The target is a helix-turn-helix transcriptional regulator from Sutcliffiella, possibly a single domain of the protein.

Target sequence: MPIKGFTCNLRLMFAEEKMKSPNFTQGKFAKRIGLSTTALSALVTERSLPSFEVAYSIAKELNRPIERIWVKFDDRVEVKESDRV

Starting nanobody, numbered sequentially along the chain: DVQLVESGGGLVHPGGSLRLSCAASGRTVSNMVMGWFRQAPGKDREFVAAIDMSNGRTYYADSVQGRFTISRDNDKNSVYLQMNSLKPEDTAVYYCAADDPELDDGEPNDSVYWGRGTQVTVSS

This is the structural model for those sequences.
């Protein structure tokens, strides 16, 4: 479930990494960036957003831009709700 | 414990279309990420597309963006790859893969399941 209009692509990106390299695991990834497995899981399941420092670390370790990991969708969400949906 | 079976491969002329299917059995895959990889002779296996089975979000390799579409059917425990505007360079064995994030416990593991592959040949 998106938080503050961000969708998170970490599930897709971690799955891609595991499919490319069987030695890749979410737990090892968490250790490399100094994040608990619980904290990383919360990001992956969209229960939290990262601090800037955490976002930077994840993006650097994955070698992917932050804006491809956390994608902001249209701020006009309240306009859509007023359209009766 | 998850078995993946690809189908729909074949021979097609350039510009043609094929639809690949991947049926999963053993467990429901509705919480997994499923995707497609391909391998041409003498080349490394390369990512094609992935879909989050829980919410339908998709991700594509640049080489197939706009030509290929990945889709899901959780009722049939299946994922599909619609391949349009096929080119000879799309010739490869296409493999279905599934990643169960609940099996990722921090050790090298077998959270990823692979199918046997289906051949796609694009030739005159």
């Amino acid at each position: 479930m998106p938080i503050k209009g961000f969708t998170c692509n970490l599930r897709l990106m971690f799955a891609e990494e595991k499919m490319k390299s069987p030695n890749f695991t979410q737990g090892k990834f968490a250790k490399r960036i100094g994040l608990s497995t619980t904290a990383l899981s919360a990001l992956v399941t969209e229960r939290s957003l990262p601090s800037f420092e955490v976002a930077y670390s994840i993006a650097k370790e994955l070698n992917r831009p932050i804006e491809r990991i956390w994608v902001k969708f249209d701020d006009r969400v309240e306009v859509k709700e007023s359209d009766r949906v | 414990d998850v078995q993946l079976v690809e189908s729909g491969g074949g021979l097609v002329h350039p510009g043609g279309s094929l639809r690949l299917s991947c049926a999963a059995s053993g467990r429901t895959v509705s919480n997994m990420v499923m995707g497609w990889f391909r391998q041409a002779p003498g080349k490394d296996r390369e990512f094609v597309a992935a879909i989050d089975m829980s919410n339908g979000r998709t991700y594509y390799a640049d080489s197939v963006q706009g030509r290929f579409t990945i889709s899901r059917d959780n009722d049939k425990n299946s994922v599909y790859l619609q391949m349009n505007s096929l080119k000879p360079e799309d010739t490869a064995v296409y493999y279905c893969a599934a990643d169960d994030p609940e099996l990722d416990d921090g050790e090298p593991n077998d959270s990823v399941y692979w199918g046997r592959g289906t051949q796609v040949t694009v030739s005159s």

All structures and binding changes described here came from a computational model, and none was observed in an experiment.

The first mutant carried Asp99→Asn in the nanobody's CDR3. Asp99 lay against the target's Ala15 and formed a salt bridge with its Lys18. The change was expected to enhance affinity, and the mutant became the running best. Asn99 stayed against Ala15 but gave up the salt bridge. Asparagine is close to aspartate in size and has no charge, so it may have been cheaper to bury against the target's helix than a carboxylate, even one with a lysine to pair with.

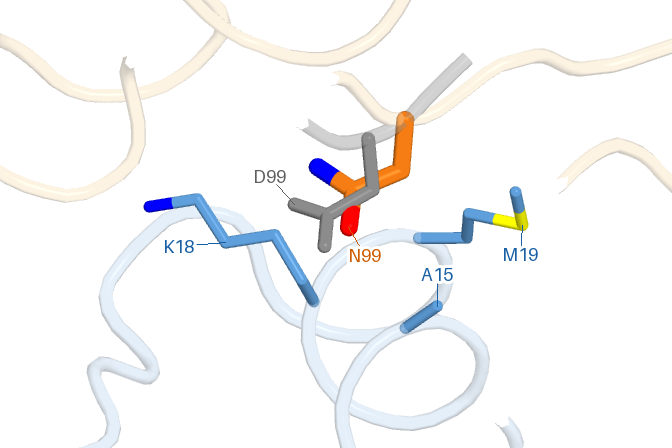
Asp99→Asn with target Ala15, Lys18 and Met19; in the close-ups the old side chain is gray, the new one orange and the target's residues blue. These views use one predicted model apiece and draw its polar contacts as dashes; only those that persist from model to model count as bonds in the text.

The next mutant combined Asn31→Gln and Met32→Asp in CDR1 with Arg57→His in CDR2. Asn31 made a backbone hydrogen bond with target Arg11, which Met32 only grazed, while Arg57 rested on target Thr7 and paired with Glu46. This mutant scored far below the running best. Gln31 kept the hydrogen bond and Asp32 remained marginal, but the shorter, mostly neutral His57 lost the salt bridge and only brushed Thr7 and Leu12. That loss was a plausible cause, though it could not be separated from the other changes.

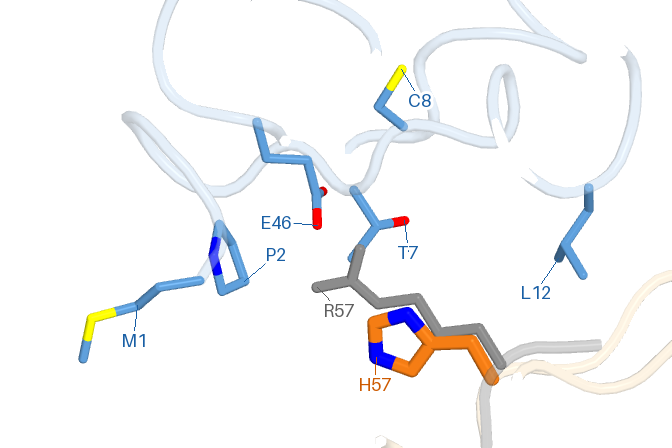
Arg57→His, with target residues including Thr7, Leu12 and Glu46.

Met32→Trp was tried alone, at the CDR1 position that just reached target Arg11. It was expected to hurt binding. Trp32 gained no real contact, and CDR2 shifted its hold, with the nanobody's Tyr59 moving from target Leu12 and Met13 to Glu16. The bulky ring may have disturbed the neighboring loops.

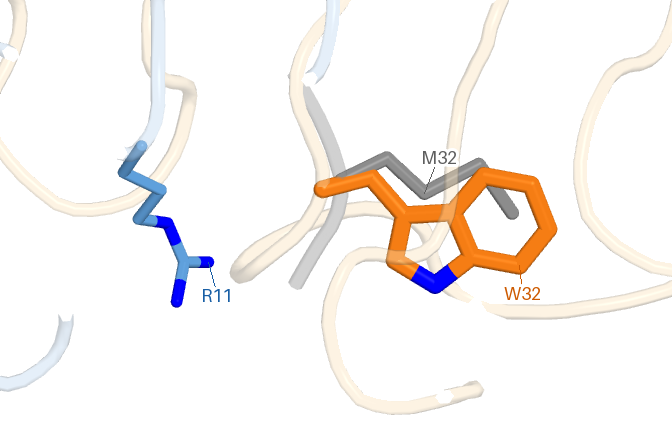
Met32→Trp beside target Arg11.

Ser111→Asn altered a CDR3 residue in faint contact with target Lys18. Predicted affinity was about the same, and the serine stayed. Asn111 was just as peripheral, suggesting room for another small polar side chain.

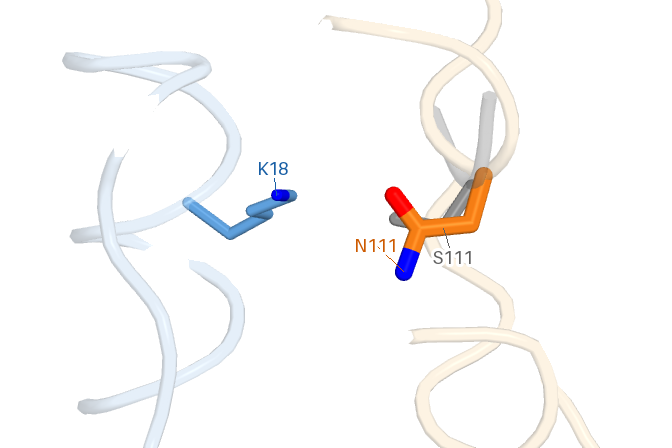
Ser111→Asn beside target Lys18.

Ser111→Val replaced the same serine at the fringe of target Lys18. The change was expected to reduce affinity sharply. Val111 had no stable contact with the target, but so small a loss hardly explained the result. Since asparagine was tolerated, a branched, nonpolar residue may have suited the loop's shape or surroundings poorly.

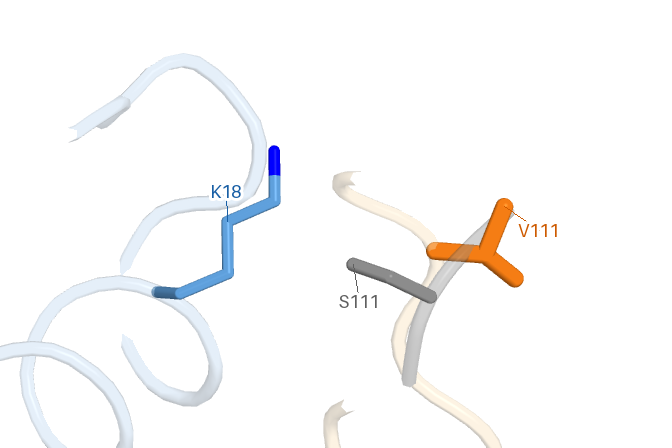
Ser111→Val beside target Lys18.

Ser54→Thr in CDR2 came together with Glu102→Asn and Val112→Lys in CDR3. Ser54 skimmed target Arg11, Glu102 had no lasting contact, and Val112 sat against target Lys18 and Met19. The mutant scored above the running best and replaced it, carrying all three changes forward. Lys112 still lay along Met19 and now hydrogen-bonded to the backbone of Lys18 and Ser21, while Thr54 and Asn102 touched the target only lightly. The nanobody's Asn99 also gained a hydrogen bond to the backbone of Ala15, and its Asp100 a salt bridge with Arg11. Lysine plausibly suited the end of this helix, where free carbonyls can accept hydrogen bonds, but no change was tested alone.

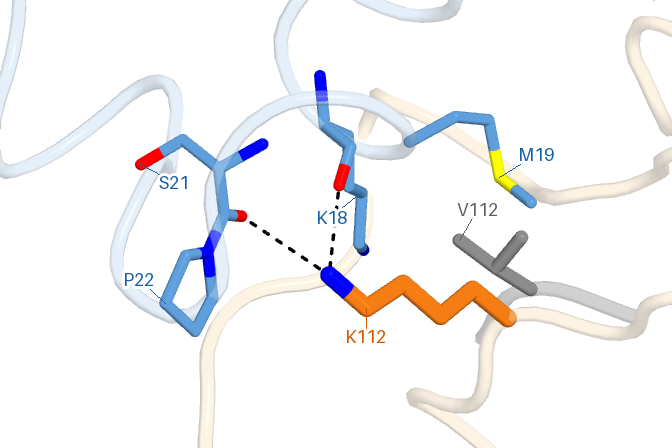
Val112→Lys with target Lys18, Met19, Ser21 and Pro22.

Ile51→Glu changed a CDR2 residue that scarcely met target Leu12. It was expected neither to help nor to hurt, and was not kept. Glu51 was equally remote, which probably explained why such different chemistry mattered so little.

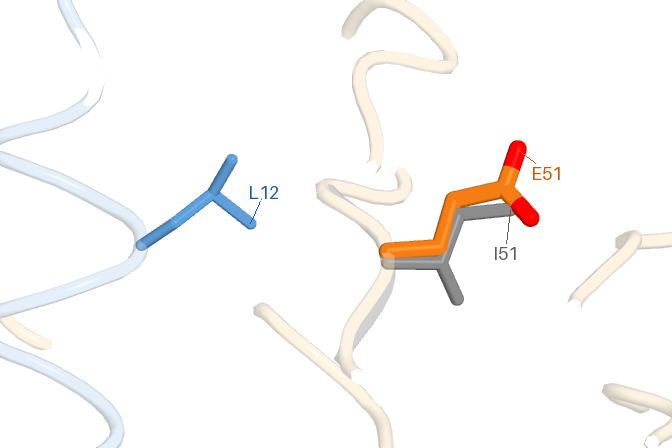
Ile51→Glu near target Leu12.

Asp105→Ser removed a charge from CDR3, where the aspartate brushed target Thr25. The mutant scored level with the running best and was set aside. Ser105 made no persistent contact, so the aspartate's light touch had apparently been worth little.

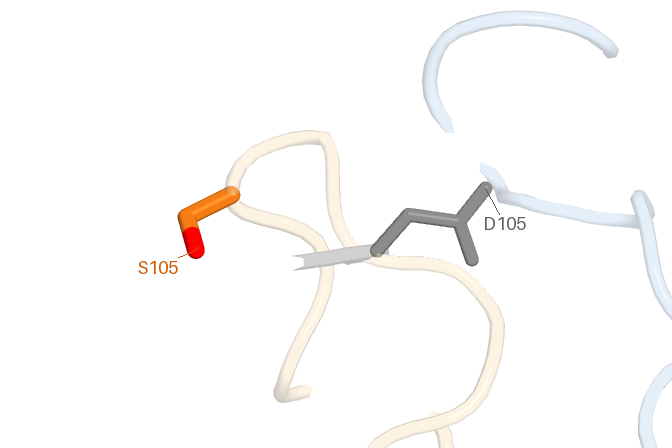
Asp105→Ser, with the old binder laid onto the new pose and no target residue close enough to draw.

Tyr59→Asp replaced a CDR2 ring that covered target Leu12 and Met13 and hydrogen-bonded to Arg64. The change was expected to reduce affinity. Asp59 formed salt bridges with target Arg64 and Arg68, but left the hydrophobic pair and sat close to the like charge of Glu16. The nanobody's Asp62 also lost its own salt bridge with Arg68. The new ion pairs apparently could not make up for the repulsion and the lost nonpolar contact.

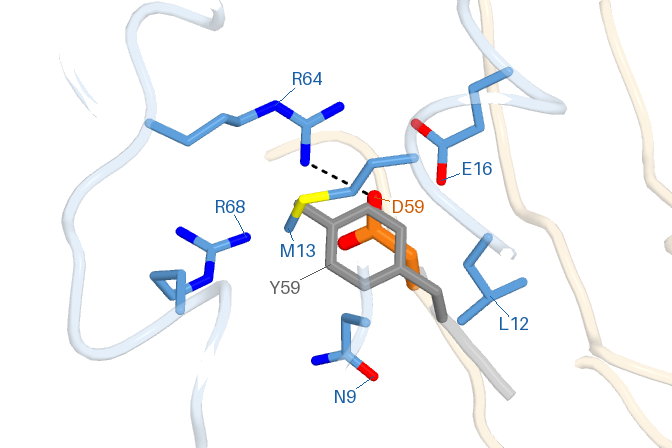
Tyr59→Asp with target residues including Leu12, Met13, Glu16, Arg64 and Arg68.

Another mutant joined Met32→Phe with two reversions, Asn99→Asp and Lys112→Val. Met32 was on the margin of target Arg11, Asn99 lay against Ala15, Lys18 and Met19, and both Asn99 and Lys112 hydrogen-bonded to the target's backbone. Together the changes were expected to hurt a great deal. Phe32 stayed marginal. Asp99 recovered the Lys18 salt bridge, but the backbone bonds from both CDR3 positions vanished, as did the pairing of the nanobody's Asp100 with Arg11. Neither aspartate nor valine has a side chain that normally donates hydrogen bonds, which could explain the drop, although Phe32 may have contributed.

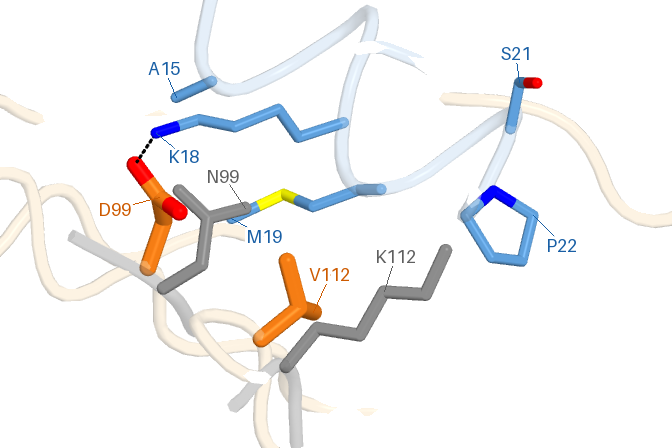
Asn99→Asp and Lys112→Val with target Ala15, Lys18, Met19, Ser21 and Pro22.

Val33→His in CDR1 was combined with Pro101→Asp and Leu103→Tyr in CDR3. Val33 nestled against target Arg11, Leu12 and Ala15, Pro101 against Arg11, Phe14 and Ala15, and Leu103 just reached Lys18. The mutant scored far below the running best. The nanobody shifted on the target, bringing His33 onto Met19 and Tyr103 against Arg11, Gln26, Val44 and Thr45, with a hydrogen bond to Gln26. Asp101 had only a backbone hydrogen bond with Arg11, and the nanobody's Asn31 and Asp52 lost their bonds to that arginine. Replacing compact nonpolar residues with polar ones may have spoiled the fit around Ala15, though the blame could not be assigned to one change.

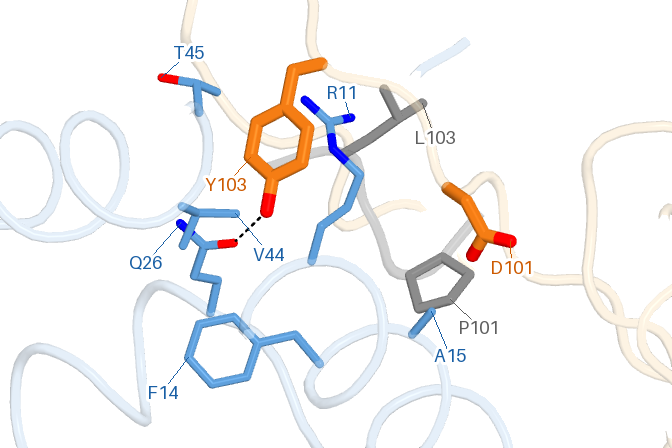
Leu103→Tyr and Pro101→Asp with target Arg11, Phe14, Ala15, Gln26, Val44 and Thr45, the old binder laid onto the new pose.

Val33→Ile lengthened the CDR1 side chain lying against target Arg11, Leu12 and Ala15. It was expected to hurt binding. Ile33 touched the same residues, but the nanobody's Asn31 and Asp100 lost their bonds to Arg11, and its Ala97 came away from Met19. The site seemed tight enough that one extra carbon displaced neighboring contacts.

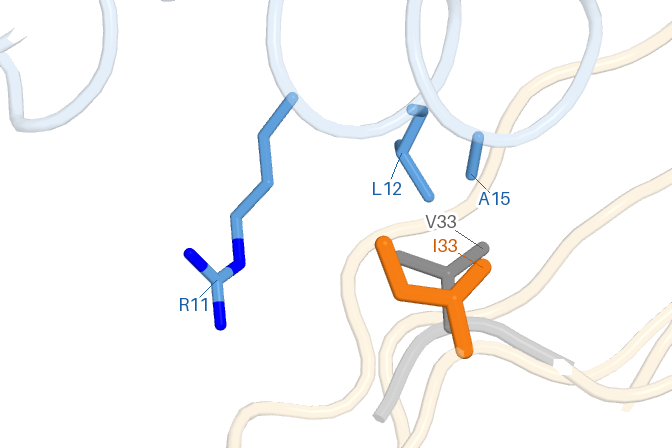
Val33→Ile with target Arg11, Leu12 and Ala15.

Val33→Ala, Asp52→Trp and Asn99→Met altered all three CDRs at once. Val33 met target Arg11, Leu12 and Ala15, Asp52 formed a salt bridge with Arg11, and Asn99 hydrogen-bonded to the backbone of Ala15. A large fall in affinity was predicted. The model could not place this nanobody reliably, so its contacts were unknown. On chemistry alone, alanine would fill less space, tryptophan could not form the salt bridge, and methionine could not donate the hydrogen bond.

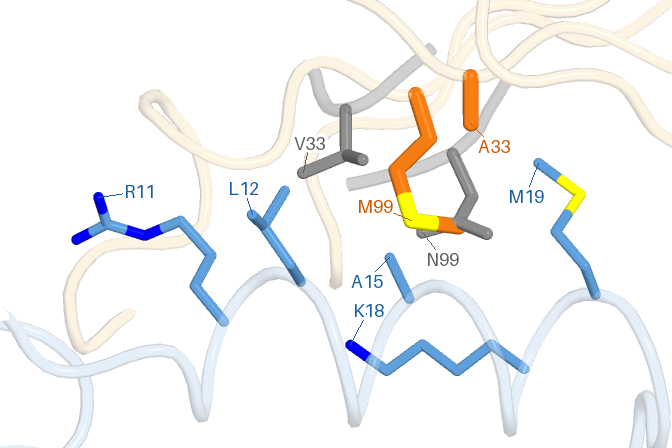
Asn99→Met and Val33→Ala with target Arg11, Leu12, Ala15, Lys18 and Met19.

Tyr59→Phe removed the hydroxyl from the CDR2 residue that lay over target Leu12 and Met13 and hydrogen-bonded to Arg64. The mutant scored about even with the running best and was not adopted. Phe59 still touched all three residues without the hydrogen bond, suggesting that the bond had added little.

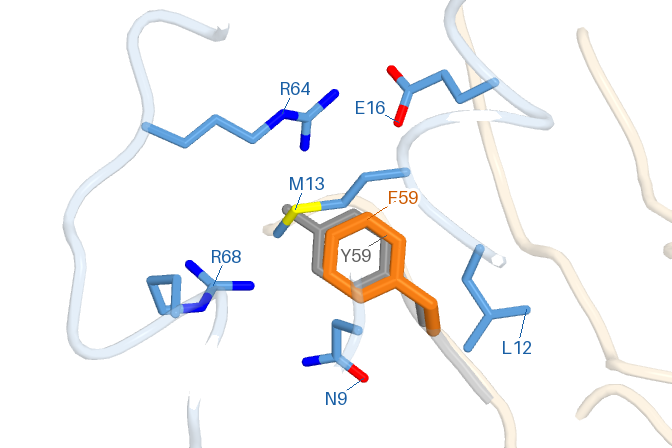
Tyr59→Phe with target residues including Leu12, Met13, Glu16 and Arg64.

Tyr59→Leu put an aliphatic side chain in place of the same ring, next to target Leu12, Met13 and Arg64. It was expected to help, and this mutant became the running best. Leu59 kept the contacts with Leu12 and Met13 and dropped the one with Arg64. Taken with the aspartate and phenylalanine results, this suggested that nonpolar contact mattered most here, and that leucine fitted the patch better than a flat ring.

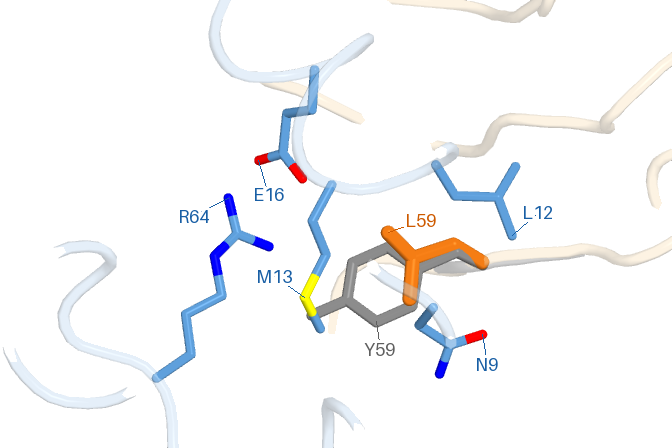
Tyr59→Leu with target residues including Leu12, Met13, Glu16 and Arg64.

The next mutant carried Val33→Trp, Ala50→Ile and Lys112→Ile. Val33 was against target Arg11 and Ala15, Ala50 in CDR2 grazed Leu12, and Lys112 lay along Lys18 and Met19 while bonding to the backbone of Lys18 and Ser21. The set was expected to reduce affinity greatly. No trustworthy binding arrangement emerged. Tryptophan may have overfilled a site where even isoleucine scored lower, and Ile112 could not have made the lysine's hydrogen bonds, but the individual effects remained unknown.

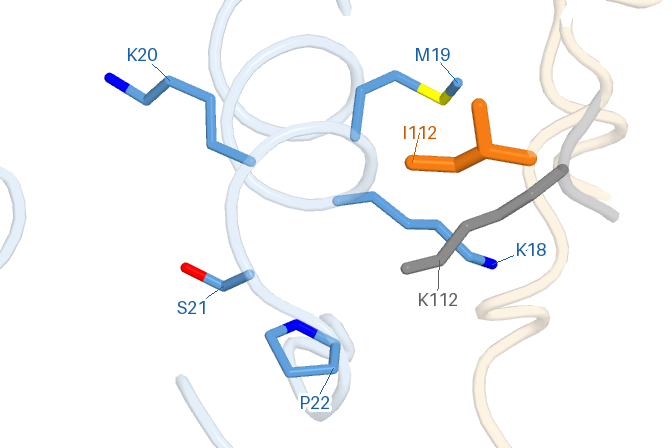
Lys112→Ile with target Lys18 through Pro22, the mutant laid onto the earlier design's pose.

Asp105→Lys reversed the charge of a CDR3 residue that now rested on target Thr25. Predicted affinity hardly moved, and the aspartate was retained. Lys105 found no regular partner on the target, so charge at this edge appeared unimportant.

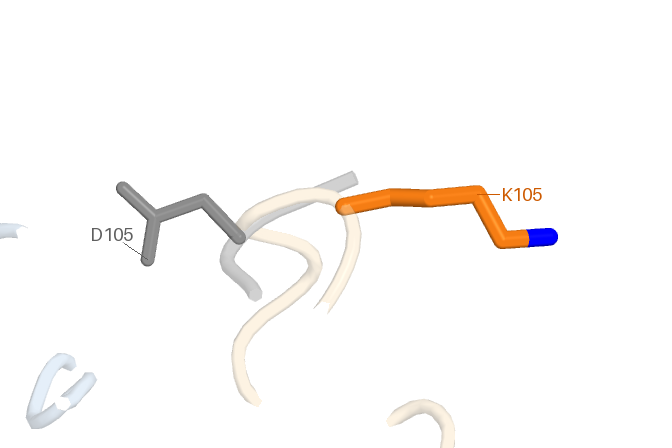
Asp105→Lys, with the old binder laid onto the new pose and no target residue near enough to draw.

Asp105→Tyr put an aromatic ring at the same position beside target Thr25. This mutant scored alongside the running best and was not kept. Tyr105 only brushed target Thr37. The nanobody's Leu103 gained contact with Gln26, while its Val33 and Asp100 let go of Arg11 and its Pro101 left Phe14. The contacts did not explain why these losses had so little effect.

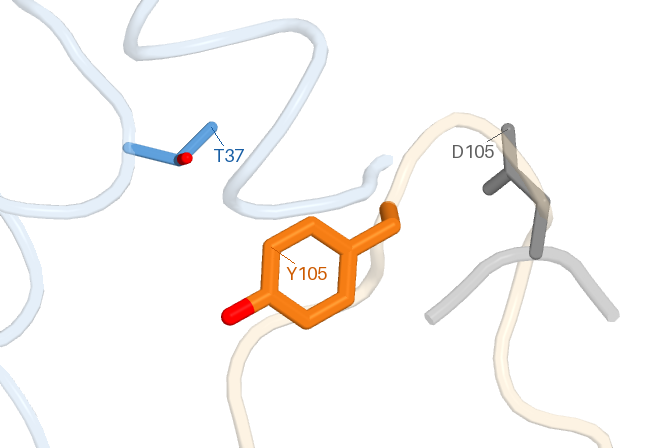
Asp105→Tyr near target Thr37, with the old binder laid onto the new pose.

Ala98→Val enlarged a CDR3 residue in slight contact with target Met19. It was expected to leave affinity essentially unchanged, and the alanine stayed. Val98 came no more into play, probably because it faced mostly away from the target. New hydrogen bonds from the nanobody's Asp104 to the backbone of target Gln26 and Gly27 brought no clear gain.

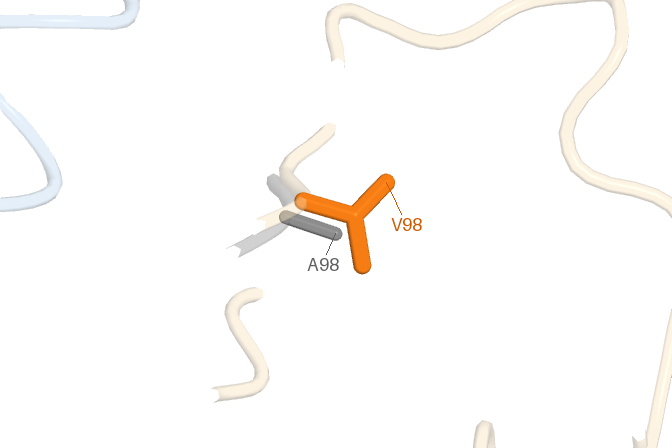
Ala98→Val, with no target residue close enough to draw.

The best design overall was the Tyr59→Leu mutant, which also carried Ser54→Thr, Asp99→Asn, Glu102→Asn and Val112→Lys. It scored far above the starting nanobody, and its interface was modelled with confidence.

Final sequence: DVQLVESGGGLVHPGGSLRLSCAASGRTVSNMVMGWFRQAPGKDREFVAAIDMTNGRTLYADSVQGRFTISRDNDKNSVYLQMNSLKPEDTAVYYCAANDPNLDDGEPNDSKYWGRGTQVTVSS

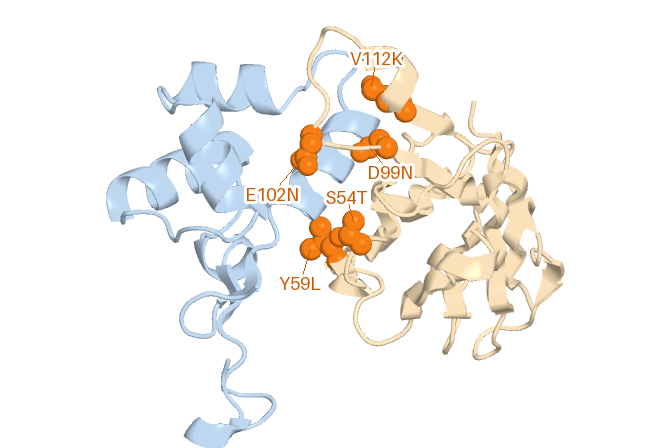
The whole final complex, with the target in pale blue, the nanobody in pale orange and the side chains that differ from the start as orange spheres.

Overall, the predictions favored a close fit along the target's helix from Arg11 to Lys20. Target Arg11 was held by the nanobody's acidic Asp52 and Asp100 and by a backbone hydrogen bond with Asn31. The compact Val33 and Pro101 fitted around target Ala15, and Leu59 was the preferred cover for Leu12 and Met13. Toward the helix's end, the favored side chains were hydrogen-bond donors able to reach the target's backbone: neutral asparagine at position 99 and lysine at 112, although the lysine was only tested alongside other changes. The nanobody's Phe37, Ala97 and Trp114 surrounded target Met19, while its Arg57 and Asp62 paired with Glu46 and Arg68.

The predictions argued against extra bulk at nanobody positions 32 and 33, an acid at 59 beside target Glu16, and valine at 111, where serine hydrogen-bonded to target Lys18 in the best design and asparagine had been tolerated. Positions 51, 98 and 105 accepted the changes tried without benefit. Adding a salt bridge was no guarantee of a predicted gain: at both 59 and 99, the residue that scored best was uncharged and made none.